Mutations in a minibinder for endoribonuclease YbeY

The starting design is a 78-residue minibinder that rests its helices against endoribonuclease YbeY from Burkholderiales and pairs a short strand with one of the target's own. All structures and effects on binding described here are computed, and none has been tested by experiment.

Target sequence: MATELSLSVQYGVADARLPRWRLRRWVQYALAGAAGDGHAGLAGAELGLRLVGLAEGRRLNREFRGRDYATNVLTFEYGTGPDGVARGDIVVCVPVLAREAREQRKTLLDHAAHLTVHGTLHALGYDHIKAGEARRMEALETAVLARMGIADPYLAA

Starting binder sequence: MKGFWKRLLGSRSRADLSPEEADRVFAAAVAAAREYRREQGVEFFVAELLVQAARELPPEEQEAVGRLIDRRVKVKTS

Backbone model:
Amino acid sequence: MATELSLSVQYGVADARLPRWRLRRWVQYALAGAAGDGHAGLAGAELGLRLVGLAEGRRLNREFRGRDYATNVLTFEYGTGPDGVARGDIVVCVPVLAREAREQRKTLLDHAAHLTVHGTLHALGYDHIKAGEARRMEALETAVLARMGIADPYLAA
Amino acid sequence: MKGFWKRLLGSRSRADLSPEEADRVFAAAVAAAREYRREQGVEFFVAELLVQAARELPPEEQEAVGRLIDRRVKVKTS
């Protein structure tokens, strides 16, 4: 059974390089990767994805994490309901992602794909606090990105 | 979202929920906030609506709502 996706994209900032179909494609690849990794059994995912600028990104990170700066991606995991549907919201700060892409010598699209996949996996309950969990999550991210022709983000230190 | 948290919690103490009760309350809160967002056409994401709705509560209860949300917030770390 395929995971049914309901994705709401909200543009706090607009960027022509990040249309809804591209963001949805990245989220769908992440869901497929998770299903193959043994996160099977989800009937669906209901996710929000909001693109924000520096001011809103800073405000949200301060409000929800107590840190007064804009971070690259902020994820809210709302859990999986009795209906088998995982729910979450993903916030991506476009200026931060653009700066990081330049600093890491990646295209904006490759880095945005990585952050979107990363946020999606967090919304599904993946974590990387413990070393074993980190290796599993990073391996899955790398595999998902490879299916899209994107280089391993963890090799280019 | 007036009375949002009062309707979800009823007469229960919001500060003393068991982990299982907290998860059920949070799931119900998310569902109600998503419905409110859809009905009102607002652009706030769910966590913002939950915090905003909590402002009518006493400070101790606002902290409890904050703790429910903080368990769910993640960032990309190195």
């Amino acid at each position: 059974m395929a995971t049914e996706l309901s994705l709401s994209v909200q543009y706090g900032v607009a960027d022509a390089r990040l249309p809804r179909w591209r963001l949805r494609r990245w989220v769908q690849y992440a869901l497929a990767g998770a299903a193959g990794d043994g996160h099977a059994g989800l009937a669906g995912a209901e996710l929000g994805l909001r693109l924000v600028g520096l001011a809103e990104g800073r405000r949200l990170n301060r409000e929800f994490r107590g840190r007064d700066y804009a971070t690259n991606v902020l994820t809210f995991e709302y859990g999986t309901g009795p209906d088998g549907v995982a729910r979450g919201d993903i916030v991506v700060c476009v200026p931060v992602l653009a700066r990081e892409a330049r600093e890491q010598r990646k295209t904006l699209l490759d880095h945005a794909a990585h952050l979107t996949v990363h946020g999606t996996l967090h919304a599904l309950g993946y974590d990387h606090i413990k070393a074993g969990e980190a290796r599993r999550m990073e391996a899955l991210e790398t595999a998902v990105l490879a299916r899209m022709g994107i280089a391993d983000p963890y090799l280019a230190a | 979202m007036k009375g949002f948290w009062k309707r979800l919690l009823g007469s229960r103490s919001r500060a003393d929920l068991s982990p299982e009760e907290a998860d059920r309350v949070f799931a119900a809160a998310v569902a109600a906030a998503r419905e409110y967002r859809r009905e009102q056409g607002v652009e706030f994401f769910v966590a913002e609506l939950l915090v905003q709705a909590a402002r009518e509560l006493p400070p101790e209860e606002q902290e409890a709502v904050g703790r429910l949300i903080d368990r769910r917030v993640k960032v990309k770390t190195s």

The binder's Phe26, Val30 and Val46 gather around target Tyr78, while its Phe45 and Ala47 cover a hydrophobic patch that includes target Leu60, Phe64 and Phe76. Salt bridges join binder Arg34, Glu43 and Glu48 to target Glu46, Arg50 and Arg59, respectively. Each mutant is made from the current lead, initially this design, and compared with it. All mutations are in the binder.

What does Val75 to Gln do in the binder's strand? Predicted binding stays about the same. Glutamine keeps valine's contact with target Arg65 and adds hydrogen bonds to Arg65 and Thr71, while binder Val73 loses touch with target Leu74. The new bonds bring no net benefit, and the starting design remains the lead.

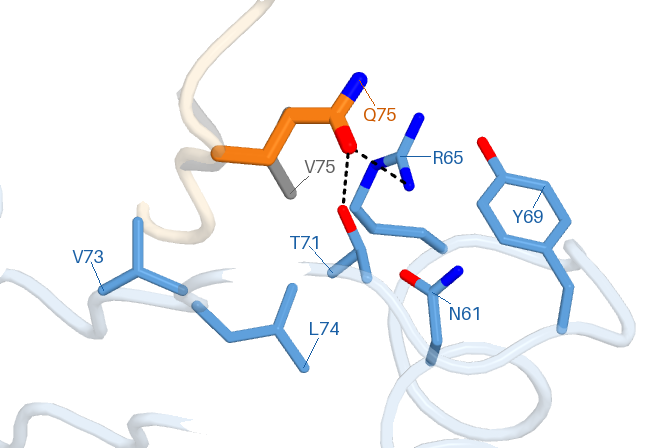
Val75 to Gln, with the old side chain in gray, the new one in orange and target residues, including Arg65 and Thr71, in blue. Only one of the repeated predictions is pictured each time, with dashes for its possible hydrogen bonds; some don't hold up in repeat predictions, and the text doesn't count them.

How does Phe44 to Gly, in a loop, fare? This mutant is a far better predicted binder and becomes the current lead. Phenylalanine had no lasting target contact, whereas the glycine backbone hydrogen-bonds to target Gln10. The binder shifts, bringing its Ala47 and Val73 against target Tyr78. Glycine's flexibility may allow this new fit.

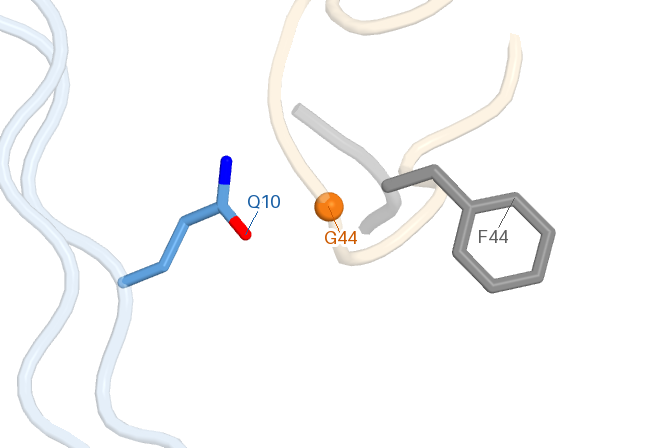
Phe44 to Gly beside target Gln10.

What if Arg34 to Ala and Arg38 to Glu are combined in the second helix? The pair makes little difference to predicted binding and is not kept. Alanine still touches target Glu46 but loses the salt bridge, and position 38, previously without a steady contact, puts a negative charge near that same glutamate. The contacts do not explain why this is tolerated.

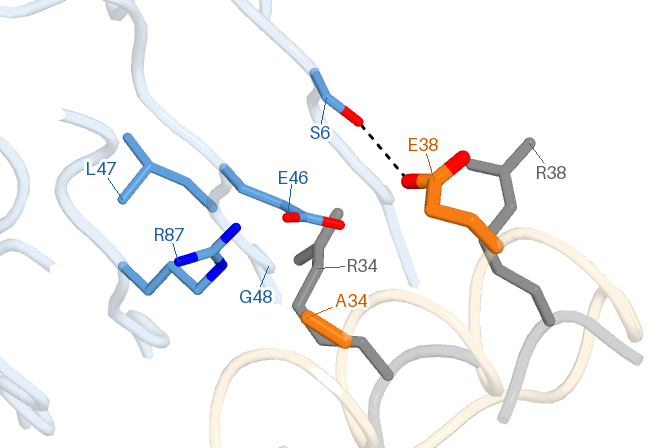
Arg34 to Ala and Arg38 to Glu, with target Ser6, Glu46 and Arg87.

What follows from Phe26 to Leu, in the same helix? The result is a poorer predicted binder, so phenylalanine stays. Its ring lies against target Tyr78, which leucine hardly reaches, suggesting that this packing matters.

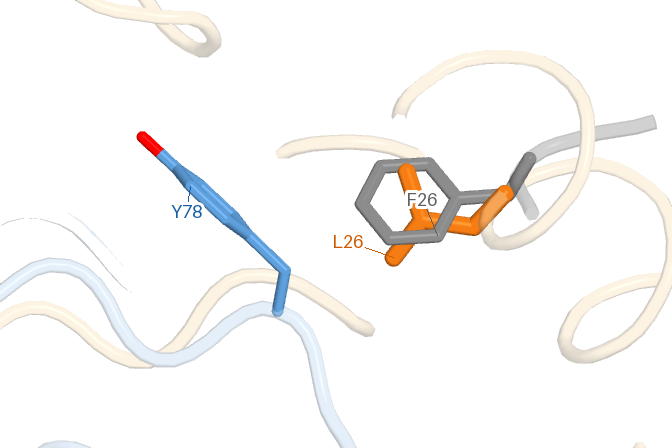
Phe26 to Leu beside target Tyr78.

Does the loop mutation Glu43 to Asp matter? The mutant is predicted to bind about as well, and the lead stands. The shorter acid preserves the salt bridge to target Arg50.

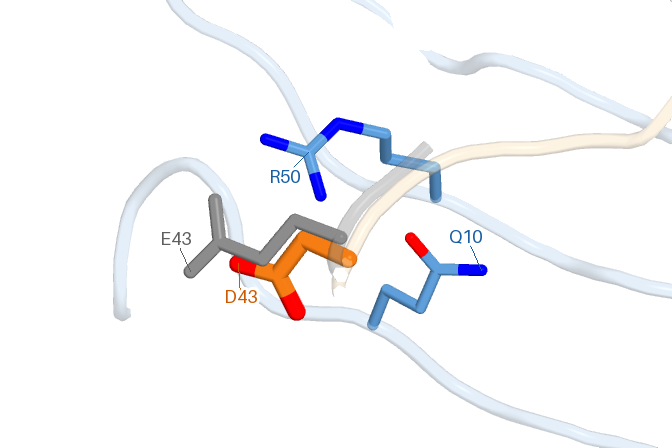
Glu43 to Asp, with target Gln10 and Arg50.

What about Ser78 to Gln, at the end of the chain? It gives a comparable predicted binder and is set aside. Both residues hydrogen-bond to target Asn72. Glutamine also leans on target His118, but binder Thr77 loses its backbone hydrogen bond to that histidine, perhaps an even trade.

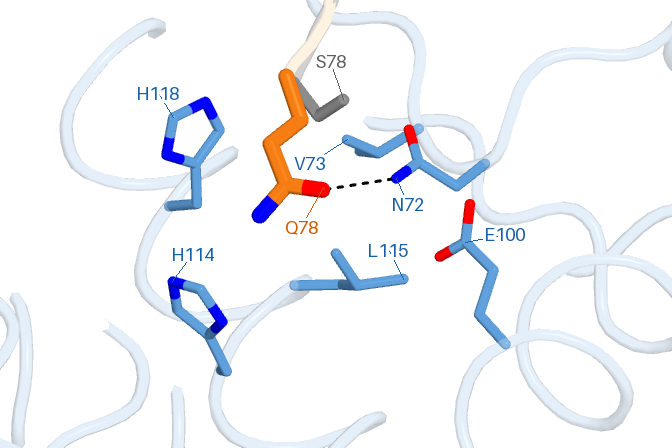
Ser78 to Gln, with target Asn72, His114 and His118.

How does the strand take Lys76 to Asn? Predicted binding is essentially unchanged, as is the lead. Lysine's salt bridges to target Glu77 and Asp127 disappear, along with its hydrogen bond to the backbone of target Tyr126. Asparagine keeps the backbone pairing with target Thr75 and the packing against His122, which may count for more than the charge.

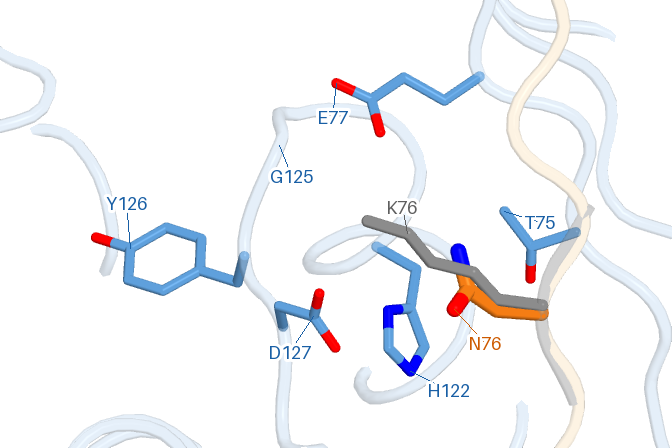
Lys76 to Asn among target Thr75, Glu77, His122 and Asp127.

What happens with Arg34 to Asn, in the second helix? This is a poorer predicted binder and is dropped. Asparagine loses the salt bridge and only grazes target Glu46 and Arg87. The binder moves, and its Arg37 and Glu43 lose their bridges to target Asp89 and Arg50. Since alanine was tolerated here in a double mutant, the wider rearrangement may matter more than the missing Glu46 bridge.

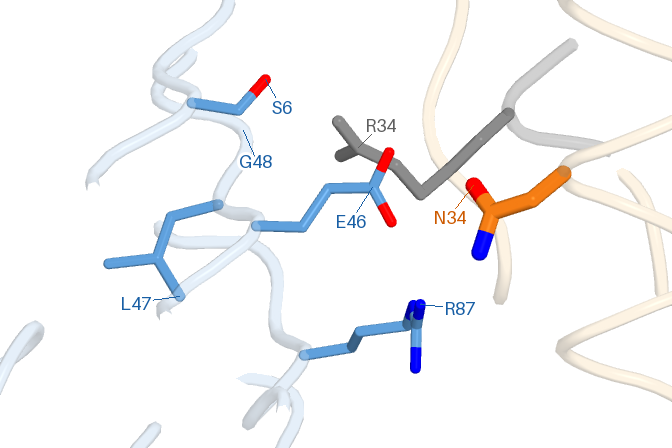
Arg34 to Asn, with target Ser6, Glu46 and Arg87.

How do Phe26 to Trp and Ser78 to Val fare together? They make a far poorer predicted binder, and neither is retained. Tryptophan still lies against target Tyr78 and adds a hydrogen bond to its backbone, while valine gives up serine's bond to target Asn72. The binder repositions, separating its Val30 from target Arg87 and its Glu43 from target Arg50. The decline cannot be assigned to either mutation alone.

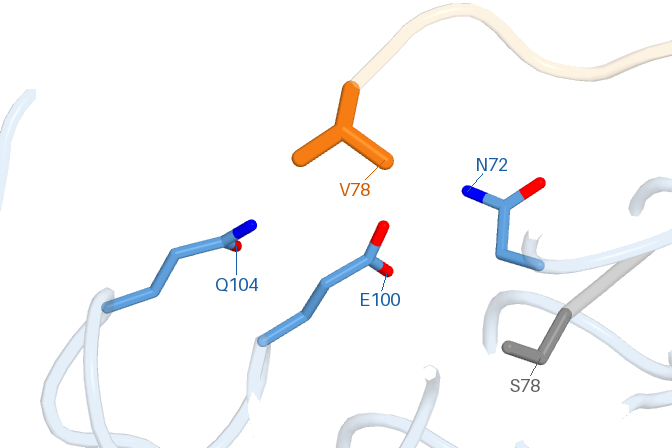
Ser78 to Val near target Asn72, Glu100 and Gln104, with the old binder laid onto the new pose.

What does Val75 to Leu do in the strand? It yields a poorer predicted binder, so valine remains. Both side chains touch target Phe64, Arg65 and Phe76, leaving no explanation in the contacts. Leucine may fit the space less comfortably.

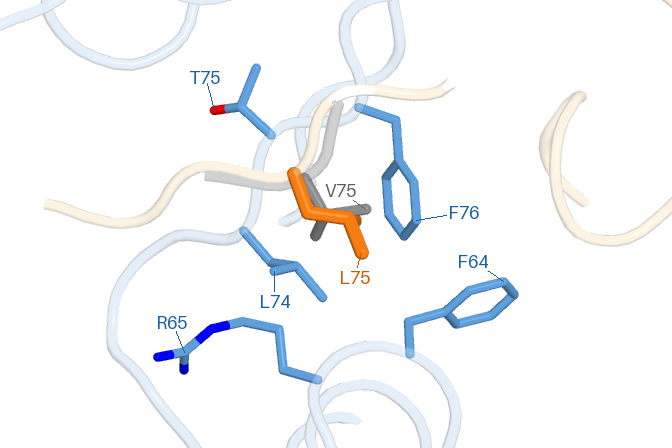
Val75 to Leu, with target Phe64, Arg65 and Phe76.

And Phe45 to Val, in the loop before the third helix? A far better predicted binder results, and it becomes the current lead. Phenylalanine touched target Leu60, Phe64, Phe76, Asp89 and Val91, of which valine keeps only Phe76 and Asp89. However, binder Val46 gains a backbone hydrogen bond to target Tyr78, and binder Glu48 settles against target Leu60 and Phe64. The smaller side chain probably lets its neighbors sit closer.

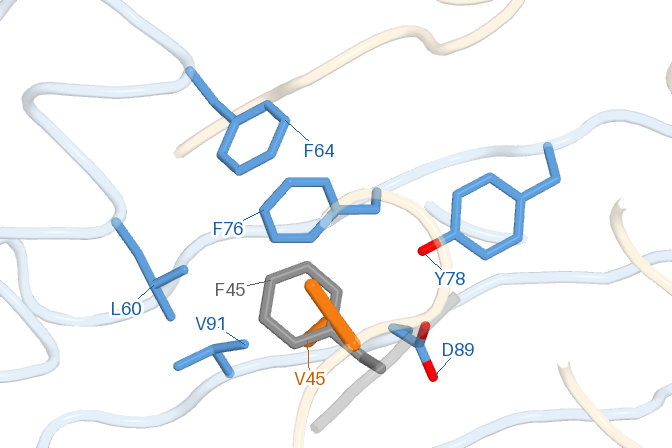
Phe45 to Val among target Leu60, Phe64, Phe76 and Asp89.

What comes of pairing Val30 to Ala, in the second helix, with Val45 to Glu? The mutant is a far poorer predicted binder, and both valines stay. Alanine holds on to target Tyr78 but loses Arg87. Glutamate lies against target Phe76 and Val91, with its charge close to Asp89. The binder shifts, and its Val46 and Lys74 lose backbone hydrogen bonds to target Tyr78 and Glu77. Repulsion and reduced packing are both plausible causes, but they cannot be separated here.

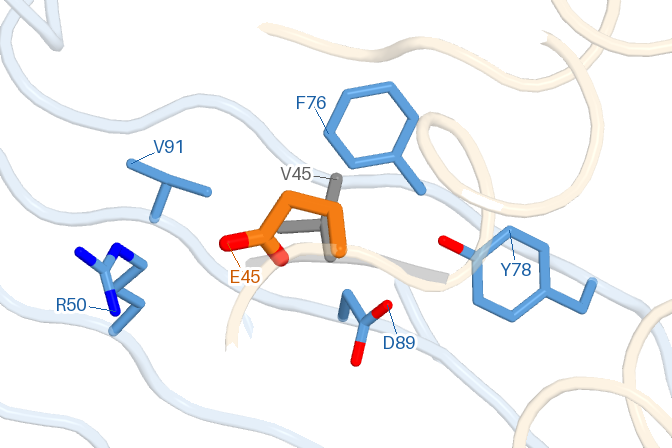
Val45 to Glu, with target Phe76, Asp89 and Val91.

How does Val30 to Leu compare? It is about level with the current lead in predicted binding and is not adopted. Leucine meets target Tyr78 and Arg87 as valine does, so there seems to be room for a larger side chain.

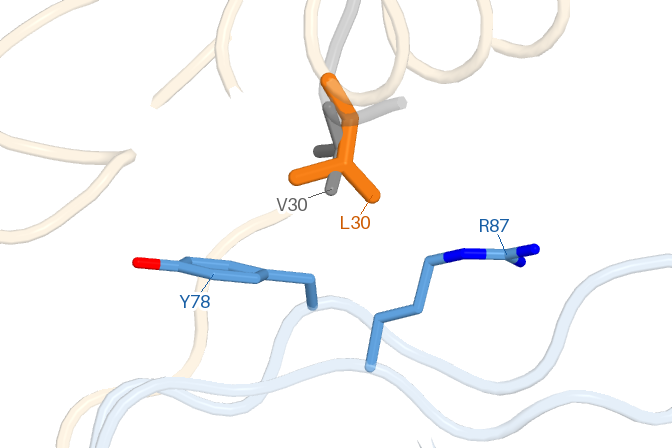
Val30 to Leu beside target Tyr78 and Arg87.

What is the effect of Lys76 to Ser, in the strand? Predicted binding hardly moves, and the lead holds. Like asparagine, serine loses the salt bridges but keeps the pairing with target Thr75 and the contact with His122. Binder Lys74 picks up a bridge to target Asp127, which may compensate.

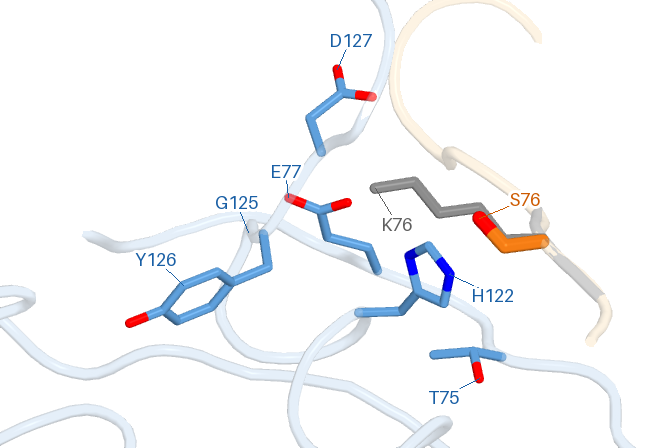
Lys76 to Ser, with target Thr75, His122 and Asp127.

What if Lys76 to Gln comes with Ser78 to His? The two give a similar predicted binder and are not carried forward. Glutamine preserves the backbone pairing without lysine's salt bridges, and binder Lys74 again reaches target Asp127. Histidine exchanges the hydrogen bond to target Asn72 for packing against His114, Leu115 and His118.

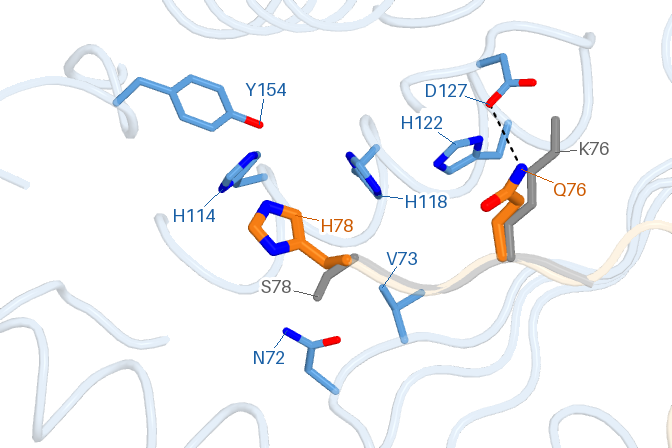
Lys76 to Gln and Ser78 to His, with target Asn72, His114, His118 and His122.

How do Arg14 to Ala, in a loop, and Ala27 to His, in the second helix, turn out? This mutant is a better predicted binder and takes over as the current lead. Position 14 has no steady target contact before or after. Ala27 only brushed target Pro82, whereas histidine rests against Gly79, Gly81 and Pro82. That added packing is a plausible contributor, though neither mutation is tested alone.

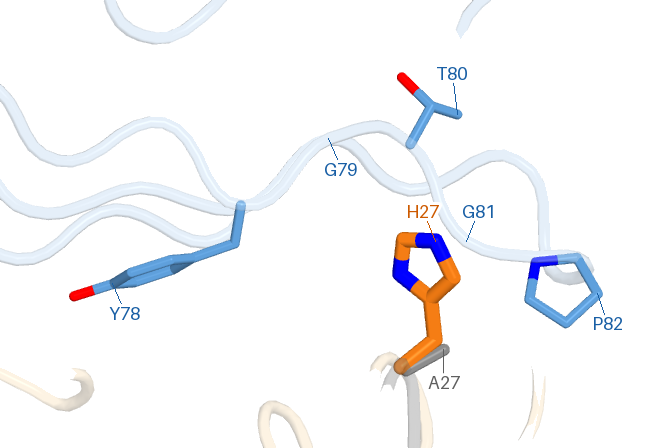
Ala27 to His beside target Gly79, Gly81 and Pro82.

What does the loop charge reversal Glu43 to Lys do? It leaves predicted binding about the same, and glutamate stays. The salt bridge is lost, and lysine scarcely meets target Gln10 or Arg50, so the bridge appears dispensable in this design.

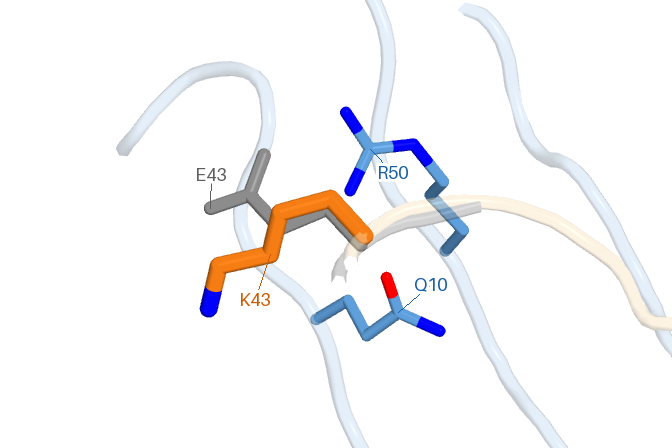
Glu43 to Lys, with target Gln10 and Arg50.

The best design overall carries Arg14 to Ala, Ala27 to His, Phe44 to Gly and Phe45 to Val. It is a far better predicted binder than the start, and its interface is modeled with confidence.

Final binder sequence: MKGFWKRLLGSRSAADLSPEEADRVFHAAVAAAREYRREQGVEGVVAELLVQAARELPPEEQEAVGRLIDRRVKVKTS

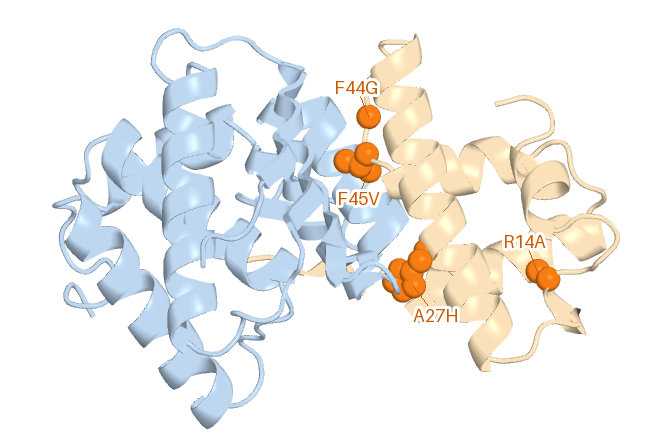
The whole final complex, with the target in pale blue, the binder in pale orange and the side chains that differ from the start as orange spheres.

The predictions favor a binder that fits closely around target Phe64, Phe76 and Tyr78. On the binder, this means phenylalanine at 26, valine or leucine at 30, flexible glycine at 44 and compact, nonpolar valine at 45, with Val46 and Ala47 making backbone hydrogen bonds to the target. Histidine at 27, introduced with alanine at 14, extends the contact to target Pro82. The binder's strand pairs through its backbone at 74 and 76, with valine preferred to leucine between them, while positions 43, 76 and 78 accept several polar side chains.

The predictions argue against bulky rings at binder positions 44 and 45, leucine at 26 and asparagine in place of Arg34. They also disfavor Trp26 combined with Val78, and Ala30 combined with Glu45. Overall, they favor side chains that let the backbone settle against this target, and an extra side-chain hydrogen bond or salt bridge is no guarantee of a gain.